The target was a bacterial protein containing a DUF6036 domain, and the sequence used may cover only that domain. Its binding site spanned several helices, a short strand and neighbouring loops.

Target sequence: MQNLKELLRTLLEHEIDFVLIGGFAAVVHGTTLVTQDLDICAAITEEQVSKLRKALKDLHPRHRMNPNAKHSFLEYPEVIKGINNIYLETDLGILDILSQSKPAGSFDEIKSRALEVSLYGYKCRVISIEDLIQIKKSMKRPKDLQAVEELKIIQQFSKKK

Starting minibinder, 63 residues: NEEEEEARKFAKRLMKKLGLTPKELLKKVSRNVRLFKEIDIDEEIFERFRRLRTAVRKILKEQ

Co-folded model of the target and the binder:
């Protein structure tokens, strides 16, 4: 958790265009779950990858998944076109970058529904509770299904009033 | 007041649904309050969690 805060701050300082998703977004919405990964939604373009490489330059970012597993993100992949997801390990923890989600749509669609919160003195886009619930339901892992139960309670609390 | 009552209802829903004791929920909420202070999150979000923590503390004392 300590290192993930610094990783998030780093992305905000370098003006990466992203939406916070996954476990950390669930915590911002009010869940009691623990998260060890930083998950973001962002367009994966040459411009964004260049910015990400600059932001992560000193954090030794390495791919966690094939085909480039254990190779440096600063060098691989050389060709960005056609890449939908990037899964990294850094000195500050795990960073996963998704350009889309099947149930919630493209980055632009997720961004259009995202809320803005202030953290570290920056504006940070956070995935909507509705989109987060849909994504976690589709993953079907026990921890994600637990998160859905909590998020639904939070949603009911926020909606009524 | 109304905000305290809503926080109490929310705390009880969480404990029932998740099978948590008041002590277990207090630990989790307190961790989140510390995190939110460290990242300087929106005051409205921070205050919501502080009220939740207070509500859980009161429930714990009633036992």
């Amino acid at each position: 958790m300590q290192n993930l805060k610094e990783l998030l701050r780093t992305l905000l300082e370098h003006e990466i265009d992203f939406v916070l998703i996954g476990g950390f977004a669930a915590v911002v919405h009010g869940t009691t779950l623990v998260t060890q990964d930083l998950d973001i939604c962002a367009a994966i373009t040459e411009e964004q990858v260049s910015k990400l490489r600059k932001a992560l330059k000193d954090l030794h970012p390495r791919h966690r998944m094939n085909p480039n597993a254990k190779h440096s993100f600063l060098e691989y992949p050389e060709v960005i076109k056609g890449i939908n997801n990037i899964y990294l390990e850094t000195d500050l923890g795990i960073l996963d970058i998704l350009s889309q989600s099947k149930p919630a749509g493209s980055f632009d669609e997720i961004k259009s529904r995202a809320l803005e919160v202030s953290l570290y003195g920056y504006k940070c886009r956070v995935i909507s509770i509705e989109d987060l619930i849909q994504i976690k339901k589709s993953m079907k892992r026990p921890k994600d299904l637990q998160a859905v139960e909590e998020l639904k309670i939070i949603q009911q609390f926020s909606k009524k009033k | 007041n109304e905000e305290e009552e809503e926080a109490r209802k929310f705390a009880k829903r969480l404990m029932k649904k998740l099978g948590l004791t008041p002590k277990e929920l207090l630990k989790k909420v307190s961790r989140n309050v510390r995190l939110f202070k460290e990242i300087d999150i929106d005051e409205e979000i921070f205050e919501r969690f502080r009220r939740l923590r207070t509500a859980v503390r009161k429930i714990l004392k009633e036992q």

These structures and outcomes all came from computation; nothing was measured in an assay.

The binder's first helix lay against the target helix bearing I153 and F157. Its second helix ran past target T32, V27, F24 and K5, leading into a loop beside the target strand at V117 to L119. Each step altered the parent, the best design so far, and was compared with it. Residues below are the binder's unless marked as the target's.

## Step 1: R31D, L35M, I39A

In summary, R31D, L35M and I39A were a large predicted setback. In the second helix, D31 lost arginine's hydrogen bond to the target T32 backbone, while M35 added contact with target V27. A39 kept its backbone hydrogen bond with target Y120 but no longer reached target K5 or L119. D42 also lost its backbone pairing with target S118. Together, these losses probably outweighed the gain.

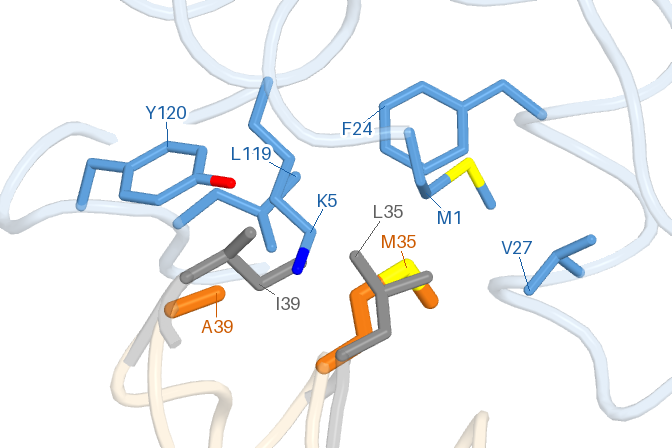
L35M and I39A near target K5, F24, V27 and Y120, with old side chains gray, new ones orange and target residues blue. Only one of the repeated predictions is pictured each time, with dashes for its possible hydrogen bonds; the text counts only contacts that most of the models share.

## Step 2: F36Y, I39T

With F36Y and I39T, the binder was expected to bind less strongly. In the second helix, F36 had rested on target V27 and V28; tyrosine hydrogen-bonded to the V27 backbone but left V28. The smaller T39 lost target L119. Both substitutions brought hydroxyl groups to nonpolar surfaces, perhaps at a cost in shed water that the new bond could not repay.

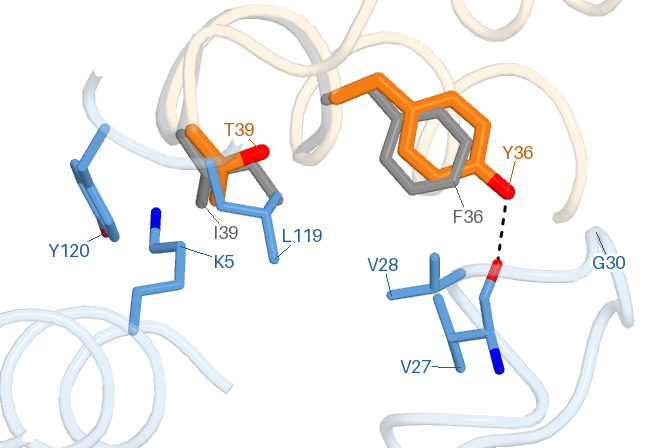
I39T and F36Y with target K5, V27, V28, L119 and Y120.

## Step 3: F10I, M15I, D40G

The F10I, M15I and D40G variant bound less strongly than the parent in the prediction. In the first helix, F10 had covered target I153, I154 and F157, whereas isoleucine reached only F157. K17 also left target E149. Position 15 made no lasting contact and loop position 40 only grazed the target, so the missing ring was the likeliest cause.

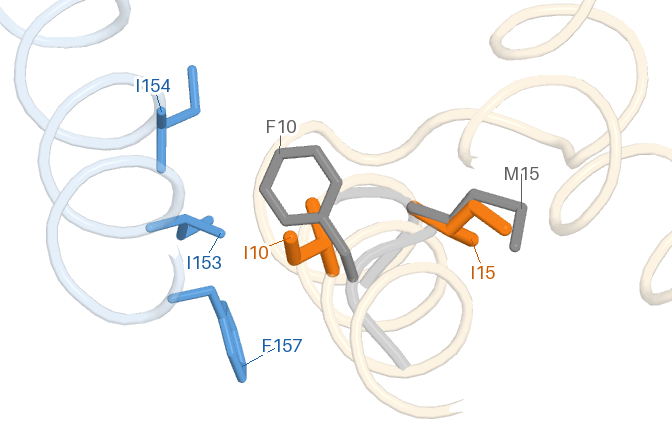
F10I and M15I with target I153, I154 and F157.

## Step 4: K28G, I39M

The computed verdict on K28G and I39M was essentially unchanged binding. Glycine gave up most of the second helix's contact with target T32 at position 28. The long, flexible M39 kept isoleucine's partners and added target F24. The effects may have been small or may have cancelled, and the starting design remained the parent.

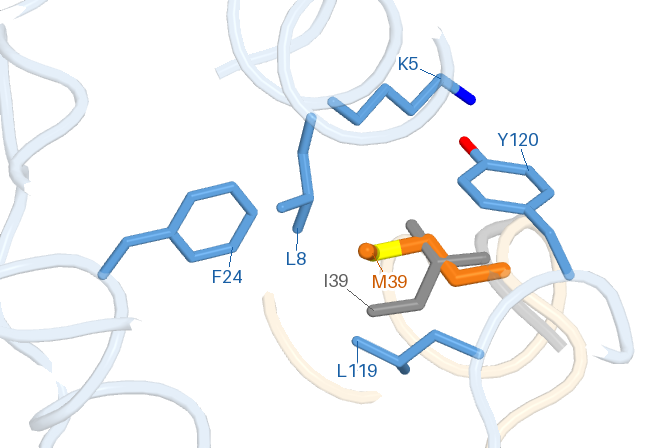
I39M with target K5, F24, L119 and Y120.

## Step 5: E38K, R48S

Taken together, E38K and R48S were a predicted setback. E38, in the second helix, had formed a salt bridge with target K5, and lysine put a like charge there instead. In the third helix, S48 lost arginine's hydrogen bond to the target H29 backbone. Either change could have contributed.

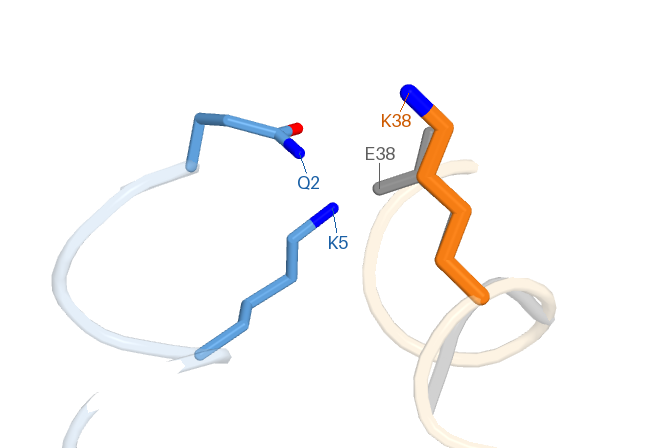
E38K beside target Q2 and K5.

## Step 6: K28S, L35F

Given K28S and L35F, the binder was expected to hold the target less strongly. S28 still touched target T32, and F35 added target V27 to leucine's partners, K5 and F24. However, L14 lost target E150 and K17 lost target E149. The bulkier ring may have shifted the binder enough to loosen its first helix.

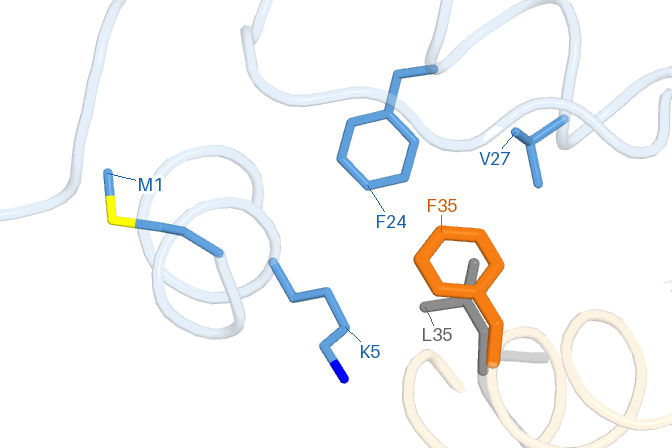
L35F with target K5, F24 and V27.

## Step 7: K9A, F49H

Modelled binding for the K9A and F49H variant was stronger than the parent's. K9, in the first helix, had made no stable contact, whereas alanine settled against target F157. In the third helix, H49 touched target G30 as phenylalanine had. A small nonpolar group plausibly suited the F157 ring better than a long charged chain, although neither substitution was tested alone. This design became the parent.

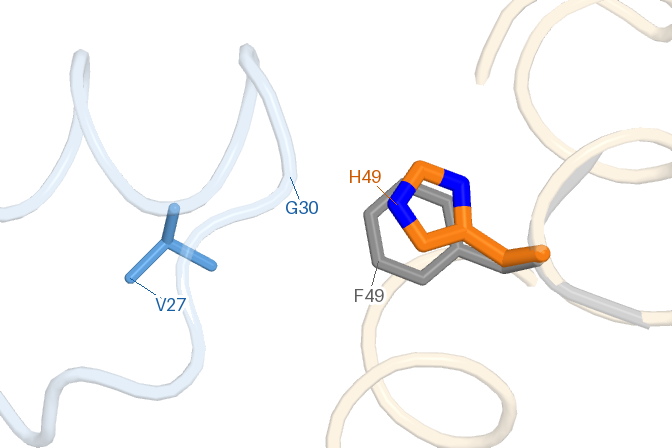
F49H beside target V27 and G30.

## Step 8: R13V, K28A, I39M

For R13V, K28A and I39M, the verdict was roughly unchanged predicted binding. In the first helix, V13 kept contact with target I153 and F157 but lost arginine's hydrogen bond to target Q156. A28 still met target T32, and M39 again added target F24. K17 lost its salt bridge with target E149, and L18 left target Q146. Gains and losses may have balanced, and the parent stayed.

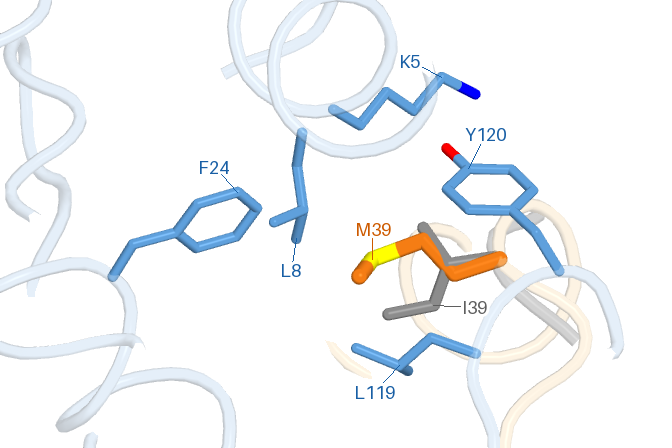
I39M among target K5, L8, F24, L119 and Y120.

## Step 9: R31K, R48K

The pair R31K and R48K amounted to a predicted setback. R31 had hydrogen-bonded to the backbone of target T32 and L33, but lysine only brushed target V34. Position 48 made little contact before or after. Since the charge was preserved, the result suggested that arginine's reach and branched hydrogen-bonding group mattered at 31.

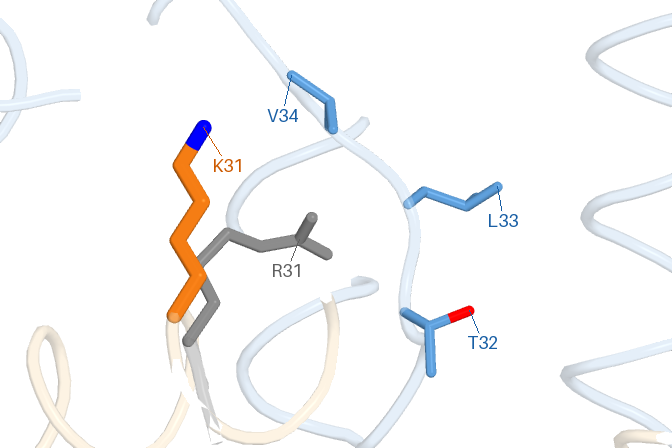
R31K with target T32, L33 and V34.

## Step 10: R31W, I41K, R48G

Once given R31W, I41K and R48G, the binder was expected to bind far less strongly. W31 traded arginine's hydrogen bonds for contact with target M1. In the loop, K41 lost isoleucine's packing against target V117, and D42 lost its hydrogen bonds with target S118. Position 48 remained out of contact. H49 gained a bond to the target V27 backbone, apparently too little to offset the loosened loop and the loss of R31.

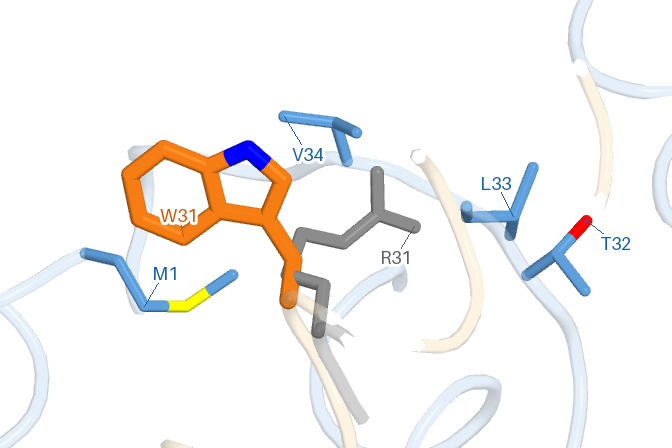
R31W with target M1, T32, L33 and V34.

## Step 11: L14D, D42R

The L14D and D42R variant was predicted to bind much less strongly than the parent. No reliable pose emerged, so only the old contacts offered clues. L14, in the first helix, had lain against target E150, which aspartate might repel. D42 had fastened the loop to target S118, a role that a long, positive side chain might disturb.

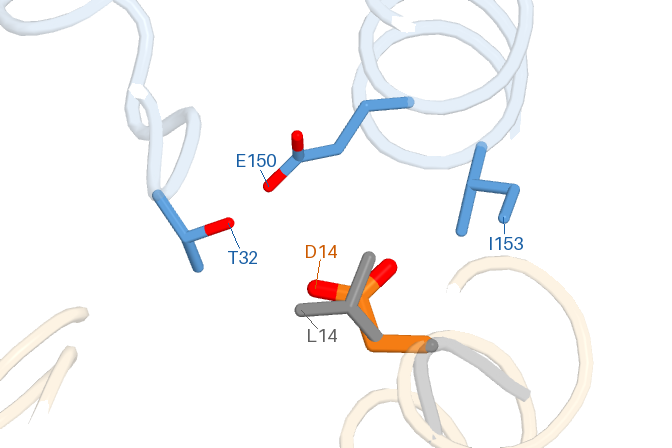
L14D near target T32, E150 and I153, with the variant laid onto the earlier design's pose.

## Step 12: K28L, D42P

The verdict on K28L and D42P was greatly reduced predicted binding, again without a trustworthy pose. K28 had touched target T32, and D42 had paired with the target S118 backbone. Proline lacks an amide hydrogen and restricts backbone shape, making it the stronger suspect, though leucine could not be cleared.

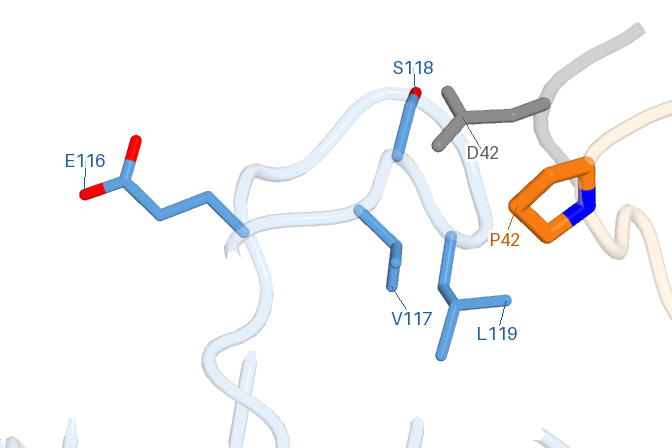
D42P beside target V117, S118 and L119.

## Step 13: E38W, I39Y

Overall, E38W and I39Y were a large computed setback. W38 still touched target K5 and bonded to it through the backbone, but the salt bridge was gone. Y39 reached target L4 while losing target L119 and the backbone bond with target Y120. L35 also left target K5. The adjacent rings probably crowded this part of the site.

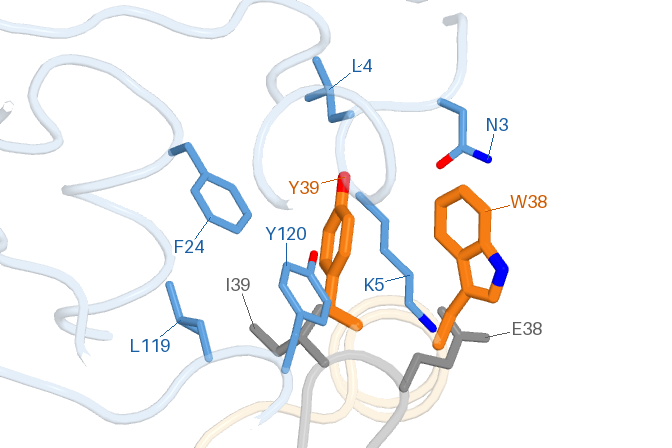
I39Y and E38W with target L4, K5, F24, L119 and Y120.

## Step 14: L14Y, N32E, L35F

With L14Y, N32E and L35F, the binder was expected to bind far more weakly. Y14 gained a hydrogen bond to target E150 and contact with target I153, while F35 kept leucine's partners. In the second helix, E32 lost asparagine's bond to the target T31 backbone. R31 lost its bonds to the same target loop, and H49 left target G30. Added bulk or the new charge may have pushed the binder off that loop.

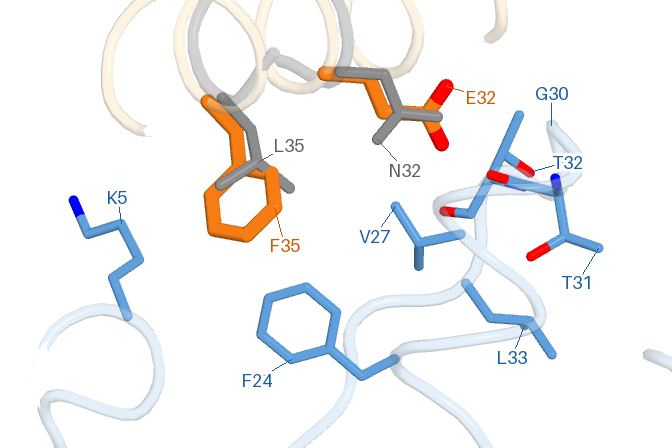
L35F and N32E with target K5, F24, T31, T32 and L33.

## Step 15: L18M, L20F, I39M

The L18M, L20F and I39M variant bound more strongly than the parent in the model. In the first helix, M18 kept target Q146 and E150 and added E149, which K17 left. Loop residue F20 grazed target T32, where leucine had made no lasting contact, and M39 added target F24. Broader packing probably helped, but I39M had appeared in neutral steps and could not be credited alone. All three substitutions were carried forward.

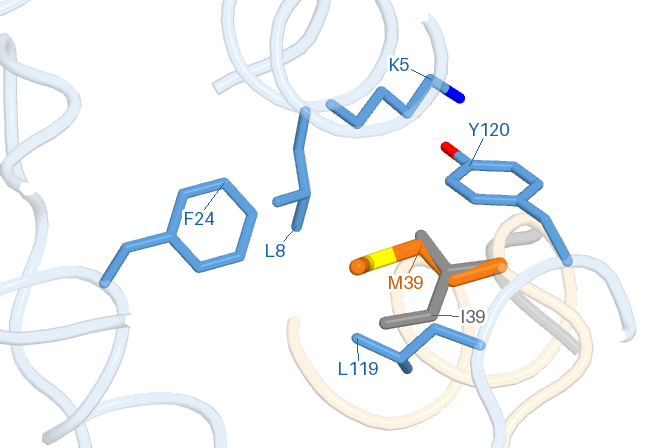
I39M with target K5, L8, F24, L119 and Y120.

## Step 16: M18T, M39W, D42Y

The computed verdict on M18T, M39W and D42Y was sharply reduced binding. The shorter T18 retained only target E150. W39 reached target L4 and L8 but, like tyrosine earlier, lost target L119 and the backbone bond with target Y120. Y42 lost aspartate's bonds to target S118, and other contacts shifted in each helix. Large rings seemed incompatible with close backbone pairing here.

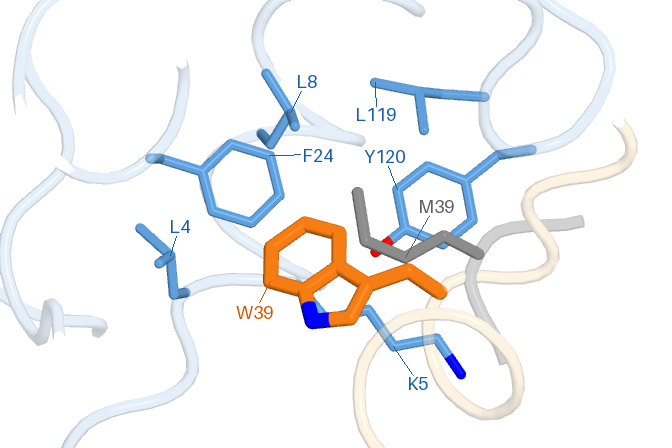
M39W with target L4, K5, L8, F24, L119 and Y120.

## Step 17: L14Y, F20V

In sum, L14Y and F20V were a large predicted setback. Y14 kept leucine's contact with target E150 and added hydrogen bonds to it and to target T32. V20 lost phenylalanine's faint contact with target T32, and R13 left target I153. These changes did not readily explain so large a drop.

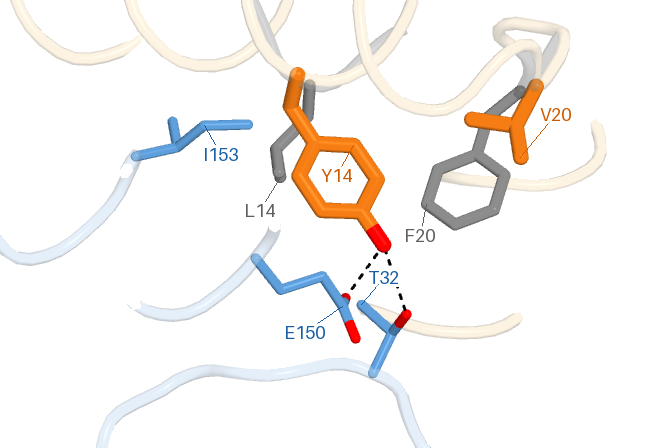
L14Y and F20V with target T32, E150 and I153.

## Step 18: R31K, E38R

Carrying R31K and E38R, the binder was expected to bind much less strongly. K31 failed to keep arginine's bonds to the backbone of target T32 and L33. R38 replaced the salt bridge to target K5 with a like charge, and M18 lost target E149. The result was consistent with both original polar interactions mattering.

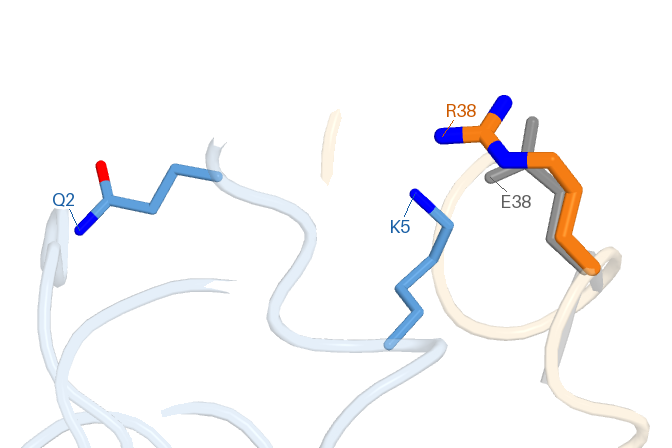
E38R beside target Q2 and K5.

## Step 19: L14T, N32L

Predicted binding for the L14T and N32L variant was stronger than the parent's. T14 left target E150 and only skimmed target I153. L32 exchanged asparagine's bond to the target T31 backbone for packing against target G30. H49 left that glycine, and R31 lost its bond to target L33 but kept the one to T32. Leucine may have suited the flat glycine surface, although the contacts did not clearly explain the gain. Both substitutions were kept.

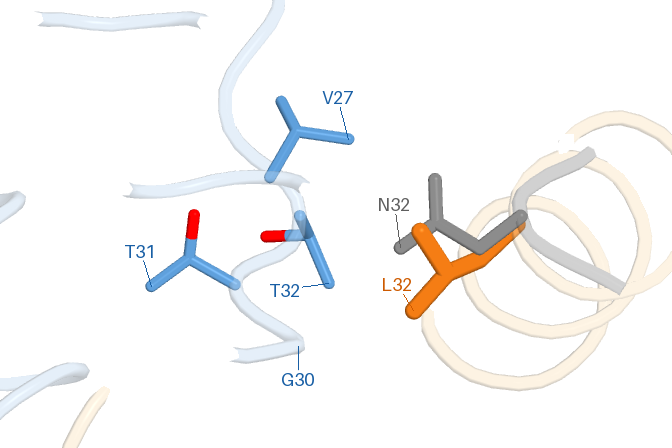
N32L with target V27, G30, T31 and T32.

## What the target wanted from a binder

The best design came from step 19 and carried K9A, L14T, L18M, L20F, N32L, I39M and F49H. Its modelled interface was confident, and it was predicted to bind far better than the starting design.

Final sequence: NEEEEEARAFAKRTMKKMGFTPKELLKKVSRLVRLFKEMDIDEEIFERHRRLRTAVRKILKEQ

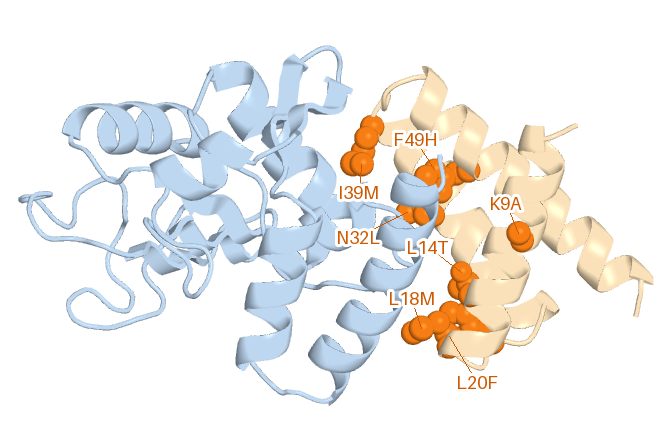
The final complex, with the target pale blue, the binder pale orange and side chains that differ from the start as orange spheres.

Because substitutions always came in groups, preferences at single positions remained inferences. Along the first helix, the predictions favored small A9 and aromatic F10 against the target patch around F157, a modest uncharged residue at 14, and flexible M18 along target Q146, E149 and E150. In the second helix, they favored nonpolar L32, L35 and F36 over target G30, K5, V27 and V28, with methionine or isoleucine at 39 beside target L119 and Y120. In the loop, I41 supplied packing against target V117.

The favored polar anchors were R31 on the target T32 backbone, acidic E38 opposite target K5, and the backbone pairings of 39 with target Y120 and D42 with target S118. Position 28 appeared to tolerate small residues. The predictions argued against replacing R31 or D42, putting positive charge at 38 or 41, choosing small or polar residues at 39, and placing aromatic rings at 14, 35, 38 or 39.